The target was the probable chemoreceptor glutamine deamidase CheD, from bacteria.

Target sequence: MKKISVGIADLRIAQSPNVLISYGLGSCVGVALHDPFEKIGGLAHVMLPTASGIRTGDPLKYADSAIEMIVVRMVDAGCARGALLAKMAGGADMFLCSASDVRPKIGERNVEAVRAKLKELRIPLVAEDVGGNYGRTVELETATGVFTVRSVRLGSKRL

Starting minibinder sequence: SNLSLKERAMITFNKLKARLKNMGIEIDEDILSIIMDIVLESVEEKGELTIEEYVEIDEKKVLKILN

The predicted pose of the binder on its target:
């Protein structure tokens, strides 16, 4: 068993019994995909929502591109597209500043972008732990599909 | 060191914010969130580094994301 780290604006896939880990999810969202039959998992560390403005730099920092790529890589590794199940965590508002609430905060926008893309791709989102005002660390166990979310506020939670 | 990882994260965040302002980057709520995410990742993943090491690593990441 190896723990494979997934950094900001990056993604990794792994096979059983390896574990994918992503640290320090503030407003970022960790998106986990799992094929329970092939026991292959993918984890993306998404930083920016899909919407608005000109896209620059590495496409993996955006929710829609990261989710498309993780699906492509998992299918290339042998997953059945129709077997993929999704879980997500993150999307916090780390700054409870009194700036105008005219538009949603970036964490909320990230969560909604992930939700919309998974719906577009018809991938079931079967669990989530999103929002709040605290950082999270996540682990995806490829052997089981268990997505463990840790935070100083709430301790450990298995999704 | 006698500083907790949380204290190191806060100091790193504030120094990085100031450095980006000195570069002429306007800091809005989205940029603050990006800075915080990058600092949290480095503190949680890399263990204890000096403040200068965190700032150097994290500044490069922020500039890459903003590009």

All structures and binding effects described here were computed, and none were measured.

The first candidate was S33K + E44D. On the binder's second helix, Ser33 grazed target Ser27, Phe95 and Ile106, and Glu44 rested against target Tyr23. The predicted effect on binding, judged against the starting design as the reference, was a large reduction. No reliable complex emerged. Lysine may have been repelled by nearby target Lys105, or aspartate may have been too short to reach Tyr23.

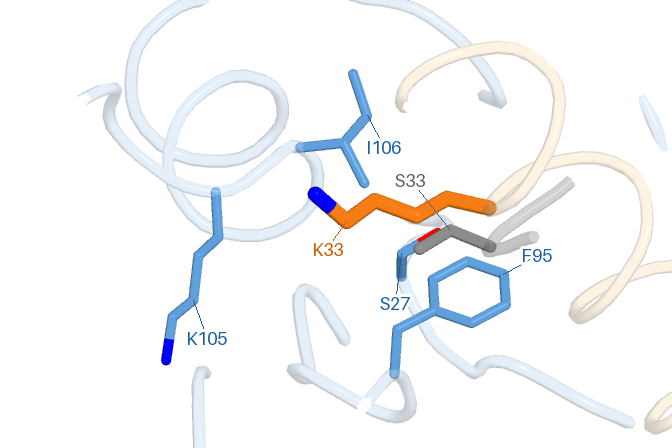
S33K near target Ser27, Phe95, Lys105 and Ile106, with the old side chain gray, the new one orange and target residues blue. Here and below, any dashes link polar atoms that lie close in one sampled model; some don't hold up in repeat predictions, and the text doesn't count them.

Next came F13Y + E41Q. Phe13, on the first helix, packed against target Phe95, while Glu41, on the second, lay against target Ile8 and hydrogen-bonded to its backbone. Introducing the pair lowered predicted binding. Tyr13 made no lasting contact, Gln41 kept the packing without the hydrogen bond, and binder Glu45 lost its bond to target Ser5. A neutral amide probably accepted the backbone hydrogen bond less well than a carboxylate.

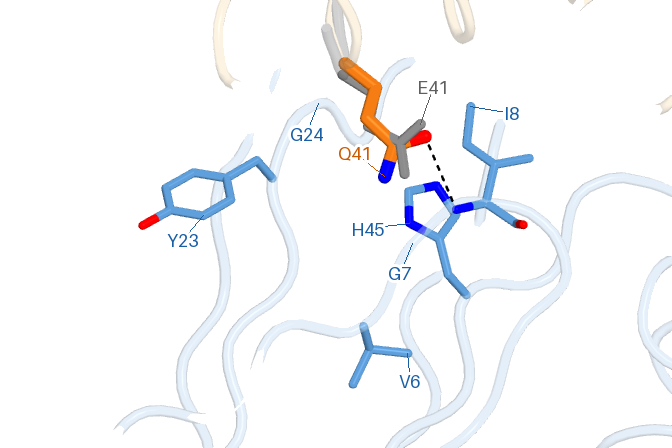
E41Q beside target Val6, Gly7, Ile8 and Tyr23.

I34M + M36L + L40Q altered the hydrophobic face of the second helix. Ile34 touched target Met47 and Leu48, Met36 touched target Met94 and Phe95, and Leu40 covered target Gly24. The candidate was flagged as probably much looser than the reference. Its placement was too uncertain to assign contacts, though reshaping this face and adding a polar group plausibly spoiled the fit.

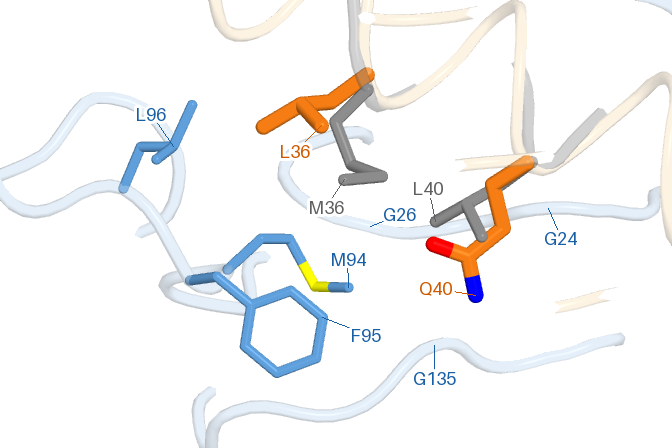
M36L and L40Q near target Gly24, Met94 and Phe95.

D37R + E44N replaced Glu44, the neighbor of target Tyr23, together with Asp37, which hydrogen-bonded to the backbone of the target's Gly26–Ser27–Cys28 loop and to the Ser27 side chain. Given these substitutions, the binder was expected to bind far worse. It found no dependable pose. Backbone NH groups suit a compact carboxylate, and a long, positive arginine probably could not take its place.

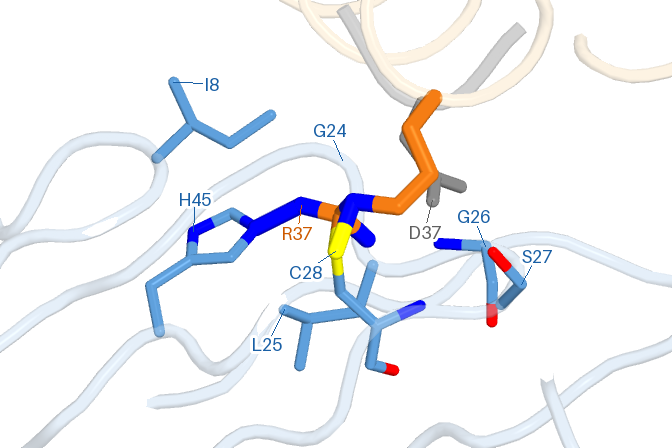
D37R at target Gly26, Ser27 and Cys28.

E29Q + S33D changed two lightly engaged residues early in the second helix. Glu29 brushed target Cys97 and Lys105, and Ser33 brushed target Ser27, Phe95 and Ile106. As a result of the pair, predicted affinity was gained, and this candidate became the reference. Gln29 hydrogen-bonded to target Ser98 and lay against Lys105, while Asp33 settled onto the three residues serine had only skimmed. Binder Glu44 picked up target Gly24, and binder Asp30 left Ile106. Closer contact at either substituted position could have explained the gain.

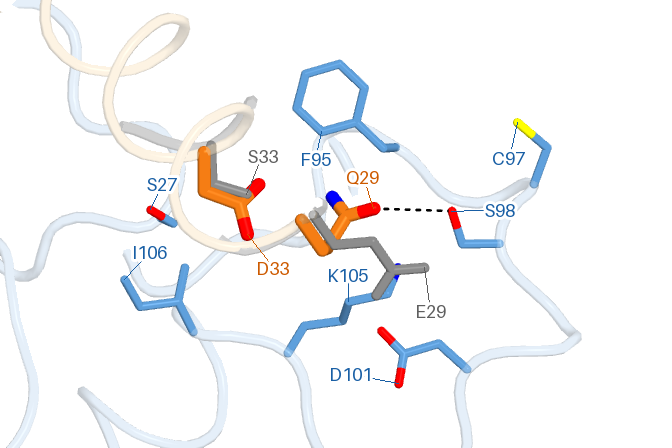
E29Q and S33D among target Ser27, Phe95, Ser98, Lys105 and Ile106.

K6E + E44F + I65L involved all three helices. Lys6 had no lasting partner, Glu44 lay on target Tyr23 and Gly24, and Ile65 touched target Met47 while its backbone hydrogen-bonded to target Lys61. The computed effect on binding was an improvement, and all three substitutions entered the reference. Glu6 formed a salt bridge with target Arg153, Phe44 covered target Gly24 and Gly135, and Leu65 kept the isoleucine's contacts. The new charge pair and a flat ring over exposed glycine backbone may have outweighed losses elsewhere, where binder Ile38 left Met47 and binder Glu45 released target Ser5.

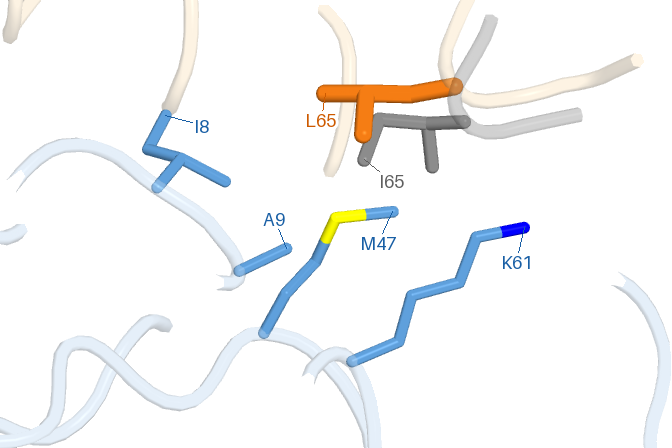
I65L beside target Ile8, Met47 and Lys61.

L40V + F44L shrank two residues a helical turn apart. Leu40 packed against target Gly24 and Met94, and Phe44 against target Gly24 and Gly135. Introducing them sharply lowered predicted binding. Val40 no longer reached Met94, and Leu44 only skimmed the surface. Glycines offer no side chain to meet a partner, so this patch probably depended on the binder supplying the bulk.

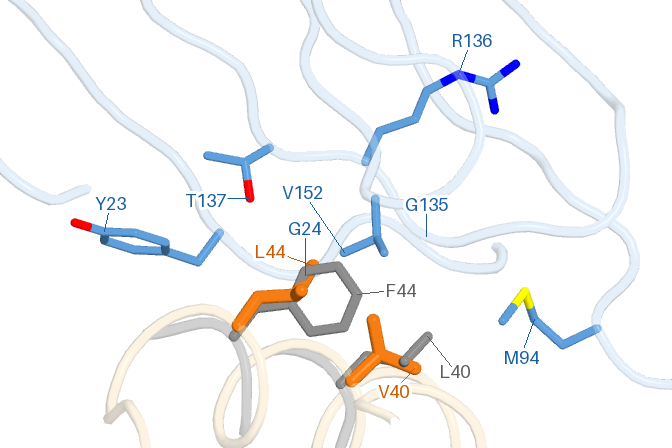
F44L and L40V near target Tyr23, Gly24, Met94 and Gly135.

In M36I + L65Q, Met36 had rested on target Met94 and Phe95, and Leu65 on target Met47, with its backbone bonded to target Lys61. This candidate was flagged as probably looser than the reference. Ile36 kept both partners, Gln65 still touched Met47 and hydrogen-bonded to Lys61, and binder Ile38 regained Met47. The contacts did not explain the decline, although a polar amide may have been a poorer neighbor for methionine.

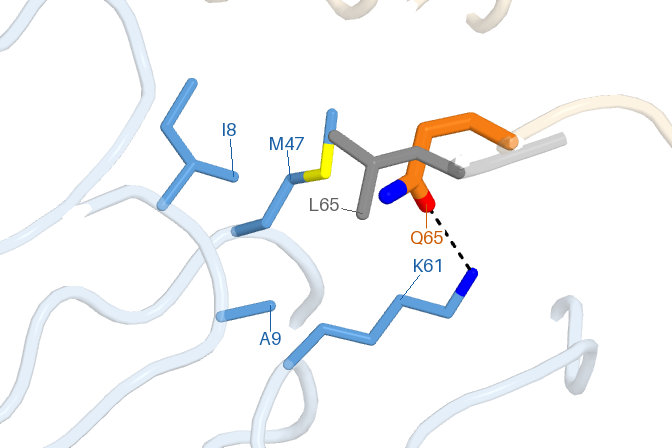
L65Q beside target Met47 and Lys61.

D30W + F44L replaced Asp30, which touched target Ile106 and formed a salt bridge with target Arg109, and Phe44, which covered target Gly24 and Gly135. With these substitutions, the binder was expected to bind much worse. Trp30 packed against target Leu48 and Ile106 but gave up the salt bridge, and Leu44 held only target Tyr23. Binder Leu40 also lost target Met94. Both candidates carrying Leu44 had fallen steeply, suggesting that the ring mattered, though neither tested it alone.

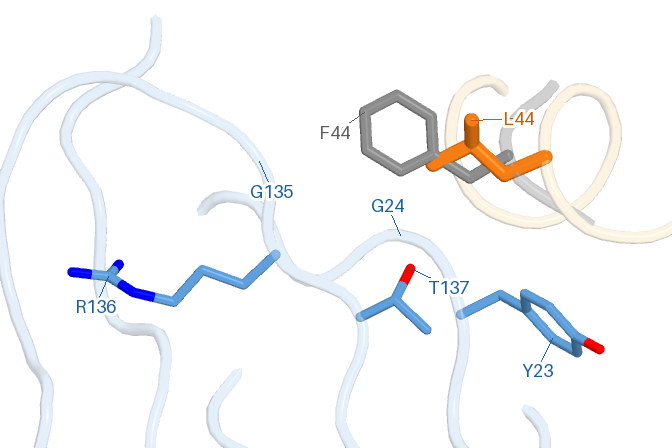
F44L near target Tyr23, Gly24 and Gly135.

D30W + D37I exchanged two aspartates for hydrophobic residues. Asp30 paired with target Arg109, and Asp37 hydrogen-bonded to target Ser27 and Cys28. As a result, a great deal of predicted affinity was lost, and the binder could not be placed reliably. An isoleucine side chain cannot accept hydrogen bonds, so it would likely have covered the loop's donors without satisfying them.

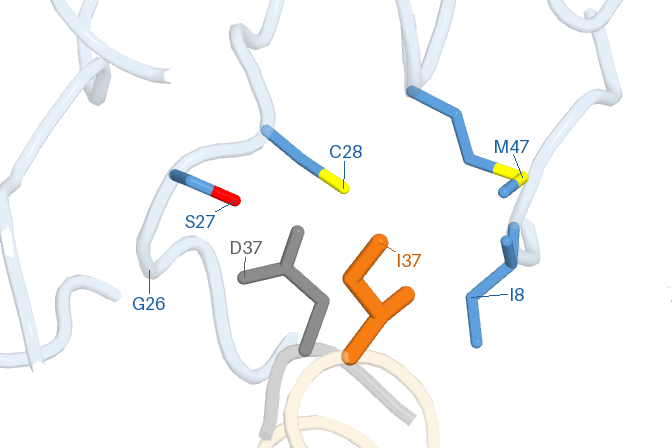
D37I at target Gly26, Ser27 and Cys28.

E45R + L65N changed Glu45, which lay against target Tyr23, and Leu65, which met target Met47 and Lys61. The modelled effect on binding was a reduction. Both new residues kept those contacts and binder Ile38 regained Met47, but binder Glu41 lost its bond to the backbone of target Ile8. That loss may have contributed, as may a second polar replacement for Leu65.

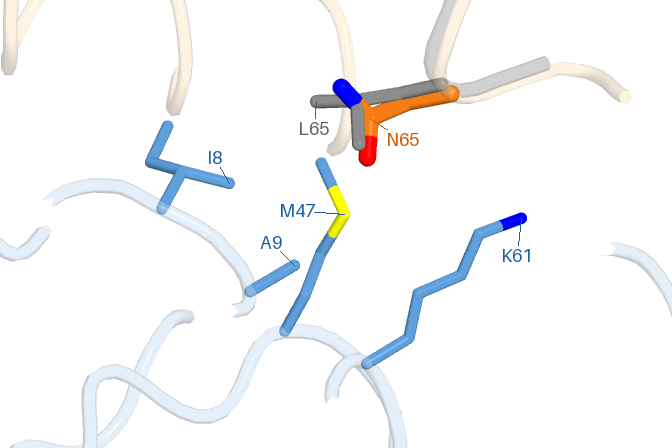
L65N beside target Ile8, Met47 and Lys61.

L32W + E41W placed tryptophans where Leu32 had packed against target Phe95 and Glu41 had bonded to the backbone of target Ile8. Introducing them greatly lowered predicted binding. Trp32 hardly reached Phe95, while Trp41 spread over target Gly7, Ile8 and Tyr23 without the hydrogen bond. Binder Leu65 also lost its bond to target Lys61. Broader packing apparently did not compensate for the missing polar contacts.

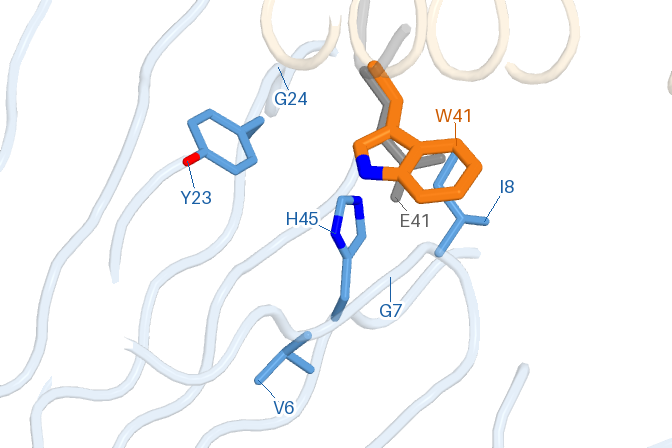
E41W near target Gly7, Ile8 and Tyr23.

E6Q + E41L neutralized two glutamates, Glu6 opposite target Arg153 and Glu41 at the backbone of target Ile8. The candidate was flagged as probably far looser than the reference. Gln6 found no stable partner, and Leu41 lay on target Gly24 and Gly26. Binder Asp33, Phe44 and Glu45 lost target Phe95, Gly135 and Tyr23, respectively, suggesting that the binder had shifted without its two charged anchors.

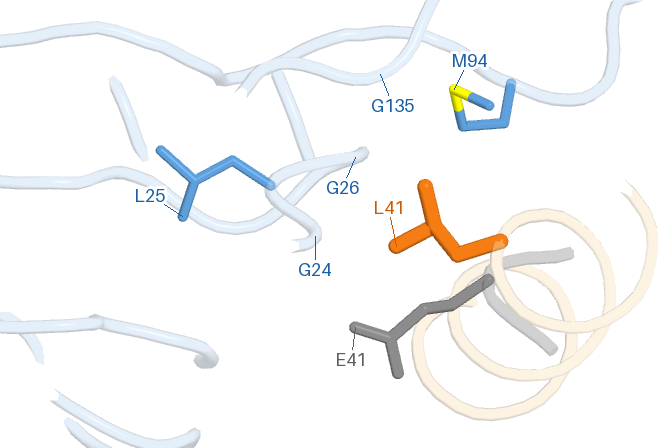
E41L near target Gly24 and Gly26, with the old binder laid onto the new pose.

E6K + E41Y revisited the same glutamates, the partners of target Arg153 and Ile8. Given this pair, the binder was expected to bind far worse. Lys6 made no lasting contact, and Tyr41 packed against target Gly7, Ile8 and Tyr23 without the backbone bond. Binder Asp37 also lost its bond to target Cys28. Every replacement for Glu41 had now forfeited the Ile8 hydrogen bond, a likely common cause despite the accompanying substitutions.

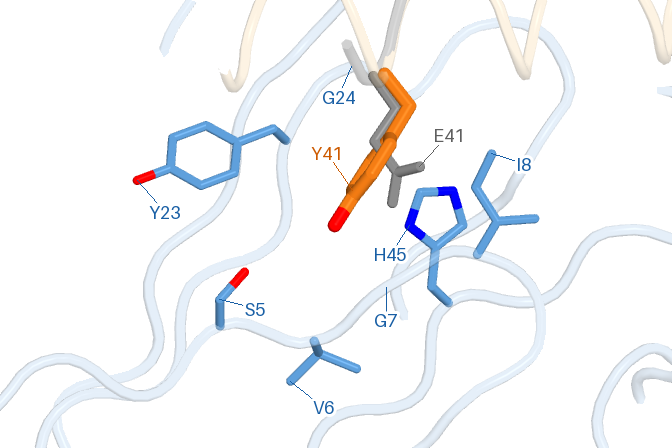
E41Y near target Gly7, Ile8 and Tyr23.

L32I + I34M + L40A kept three positions nonpolar while changing their shapes. Leu32 touched target Phe95, Ile34 touched target Met47 and Leu48, and Leu40 touched target Gly24 and Met94. As a result of the three, predicted affinity dropped steeply, and no trustworthy pose remained. Alanine may have left a gap over Gly24, but Met34 had also appeared in an earlier candidate without a reliable pose.

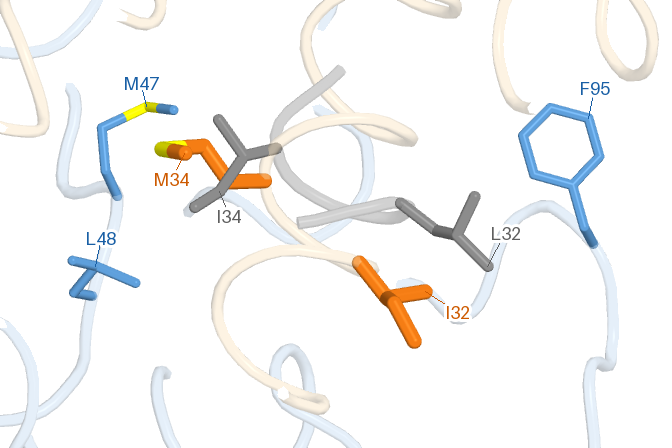
I34M and L32I near target Met47, Leu48 and Phe95.

D33E + D37Y enlarged two aspartates. Asp33 sat against target Ser27, Phe95 and Ile106, close to the like charge of target Asp93, and Asp37 bonded to target Ser27 and Cys28. The predicted effect on binding was a large reduction. No well-defined complex formed. Tyrosine was probably too bulky for the loop, and the share due to Glu33 could not be separated.

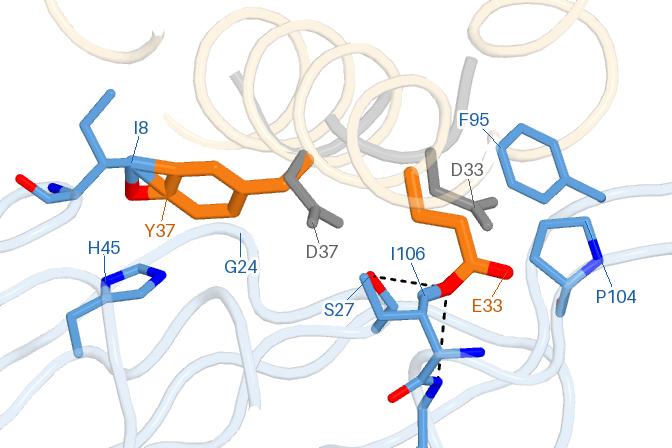
D37Y and D33E near target Ser27, His45, Phe95 and Ile106.

L32E + E45K changed Leu32, which packed against target Phe95, and Glu45, which packed against target Tyr23. Introducing the pair raised predicted binding, and it was carried into the reference. Lys45 stayed on Tyr23 and hydrogen-bonded to target Ser5, which Arg45 had not done. Glu32 only brushed Phe95 and binder Asp33 left it, but binder Met10 moved against it. Asp33 also formed a salt bridge with target Lys105, and binder Phe44 added Tyr23. The gain may have come from this wider resettling.

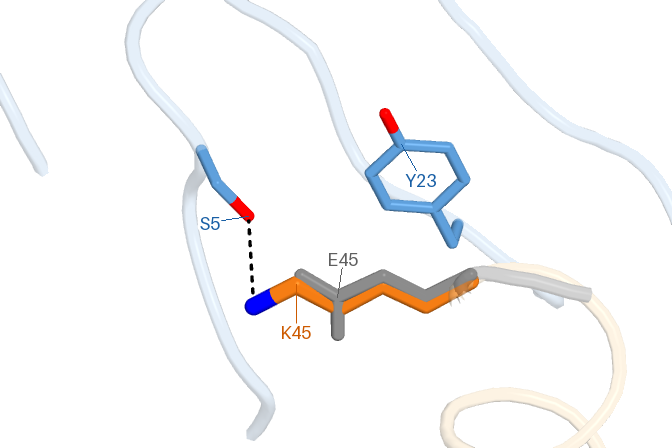
E45K beside target Ser5 and Tyr23.

R8K + F13Y + D37S altered Arg8, which had no lasting target partner, Phe13, which lay on target Phe95, and Asp37, which bonded to target Ser27 and Cys28. The candidate was flagged as probably looser than the reference. Lys8 stayed unengaged and Tyr13 kept Phe95, but Ser37 only grazed the loop. Binder Met10 lost Phe95, and binder Asp30 lost its salt bridge to target Arg109. Serine probably fitted the space but lacked the reach and charge to hold the loop.

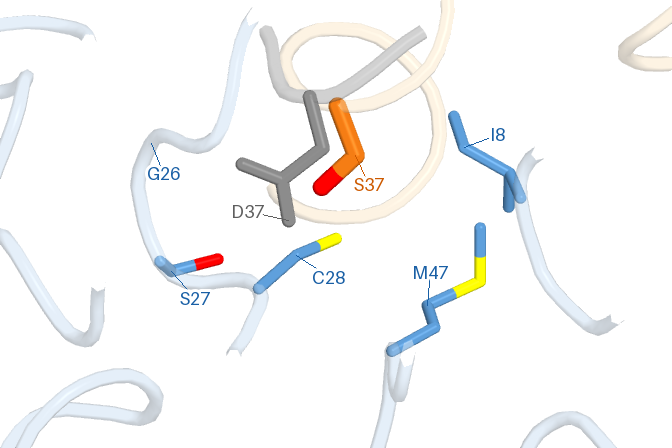
D37S at target Gly26, Ser27 and Cys28.

The best design overall carried K6E + E29Q + L32E + S33D + E44F + E45K + I65L. It was predicted to bind far better than the start, with a confidently modelled interface.

Final sequence: SNLSLEERAMITFNKLKARLKNMGIEIDQDIEDIIMDIVLESVFKKGELTIEEYVEIDEKKVLKLLN

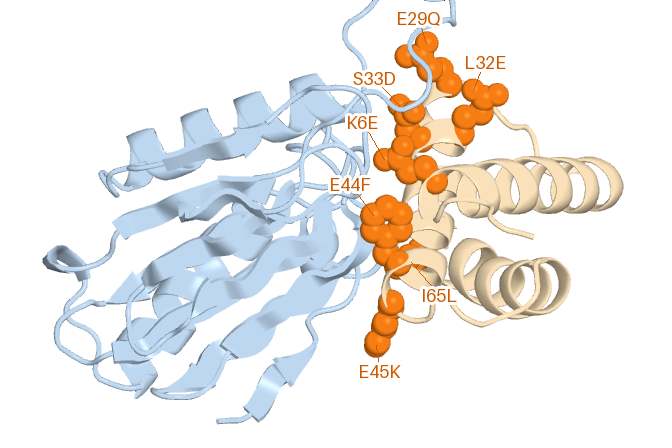
The whole final complex, with the target pale blue, the binder pale orange and the side chains that differ from the start as orange spheres.

The predictions favored an interface carried by the binder's second helix and anchored by two carboxylates, Asp37 at target Ser27 and Cys28 and Glu41 at the backbone of target Ile8. Around them, they favored well-fitted nonpolar side chains on the binder: Ile34 on target Met47 and Leu48, Met36 on target Met94 and Phe95, Ile38 on Ile8, Leu40 on target Gly24 and Met94, and an aromatic Phe44 over target Tyr23, Gly24 and Gly135. From the other helices, Met10 and Phe13 met Phe95, and Leu65 met Met47.

At the edges, the preferred design paired binder Glu6, Asp30 and Asp33 with target Arg153, Arg109 and Lys105, respectively, and set binder Lys45 against target Ser5 and Tyr23. Position 32 did not need to be hydrophobic. The predictions argued against replacing Asp37 or Glu41, shrinking positions 40 and 44, placing an amide at 65, or trading polar anchors for aromatic bulk. Since substitutions always came in groups, these preferences remain inferences, best supported where different candidates agreed.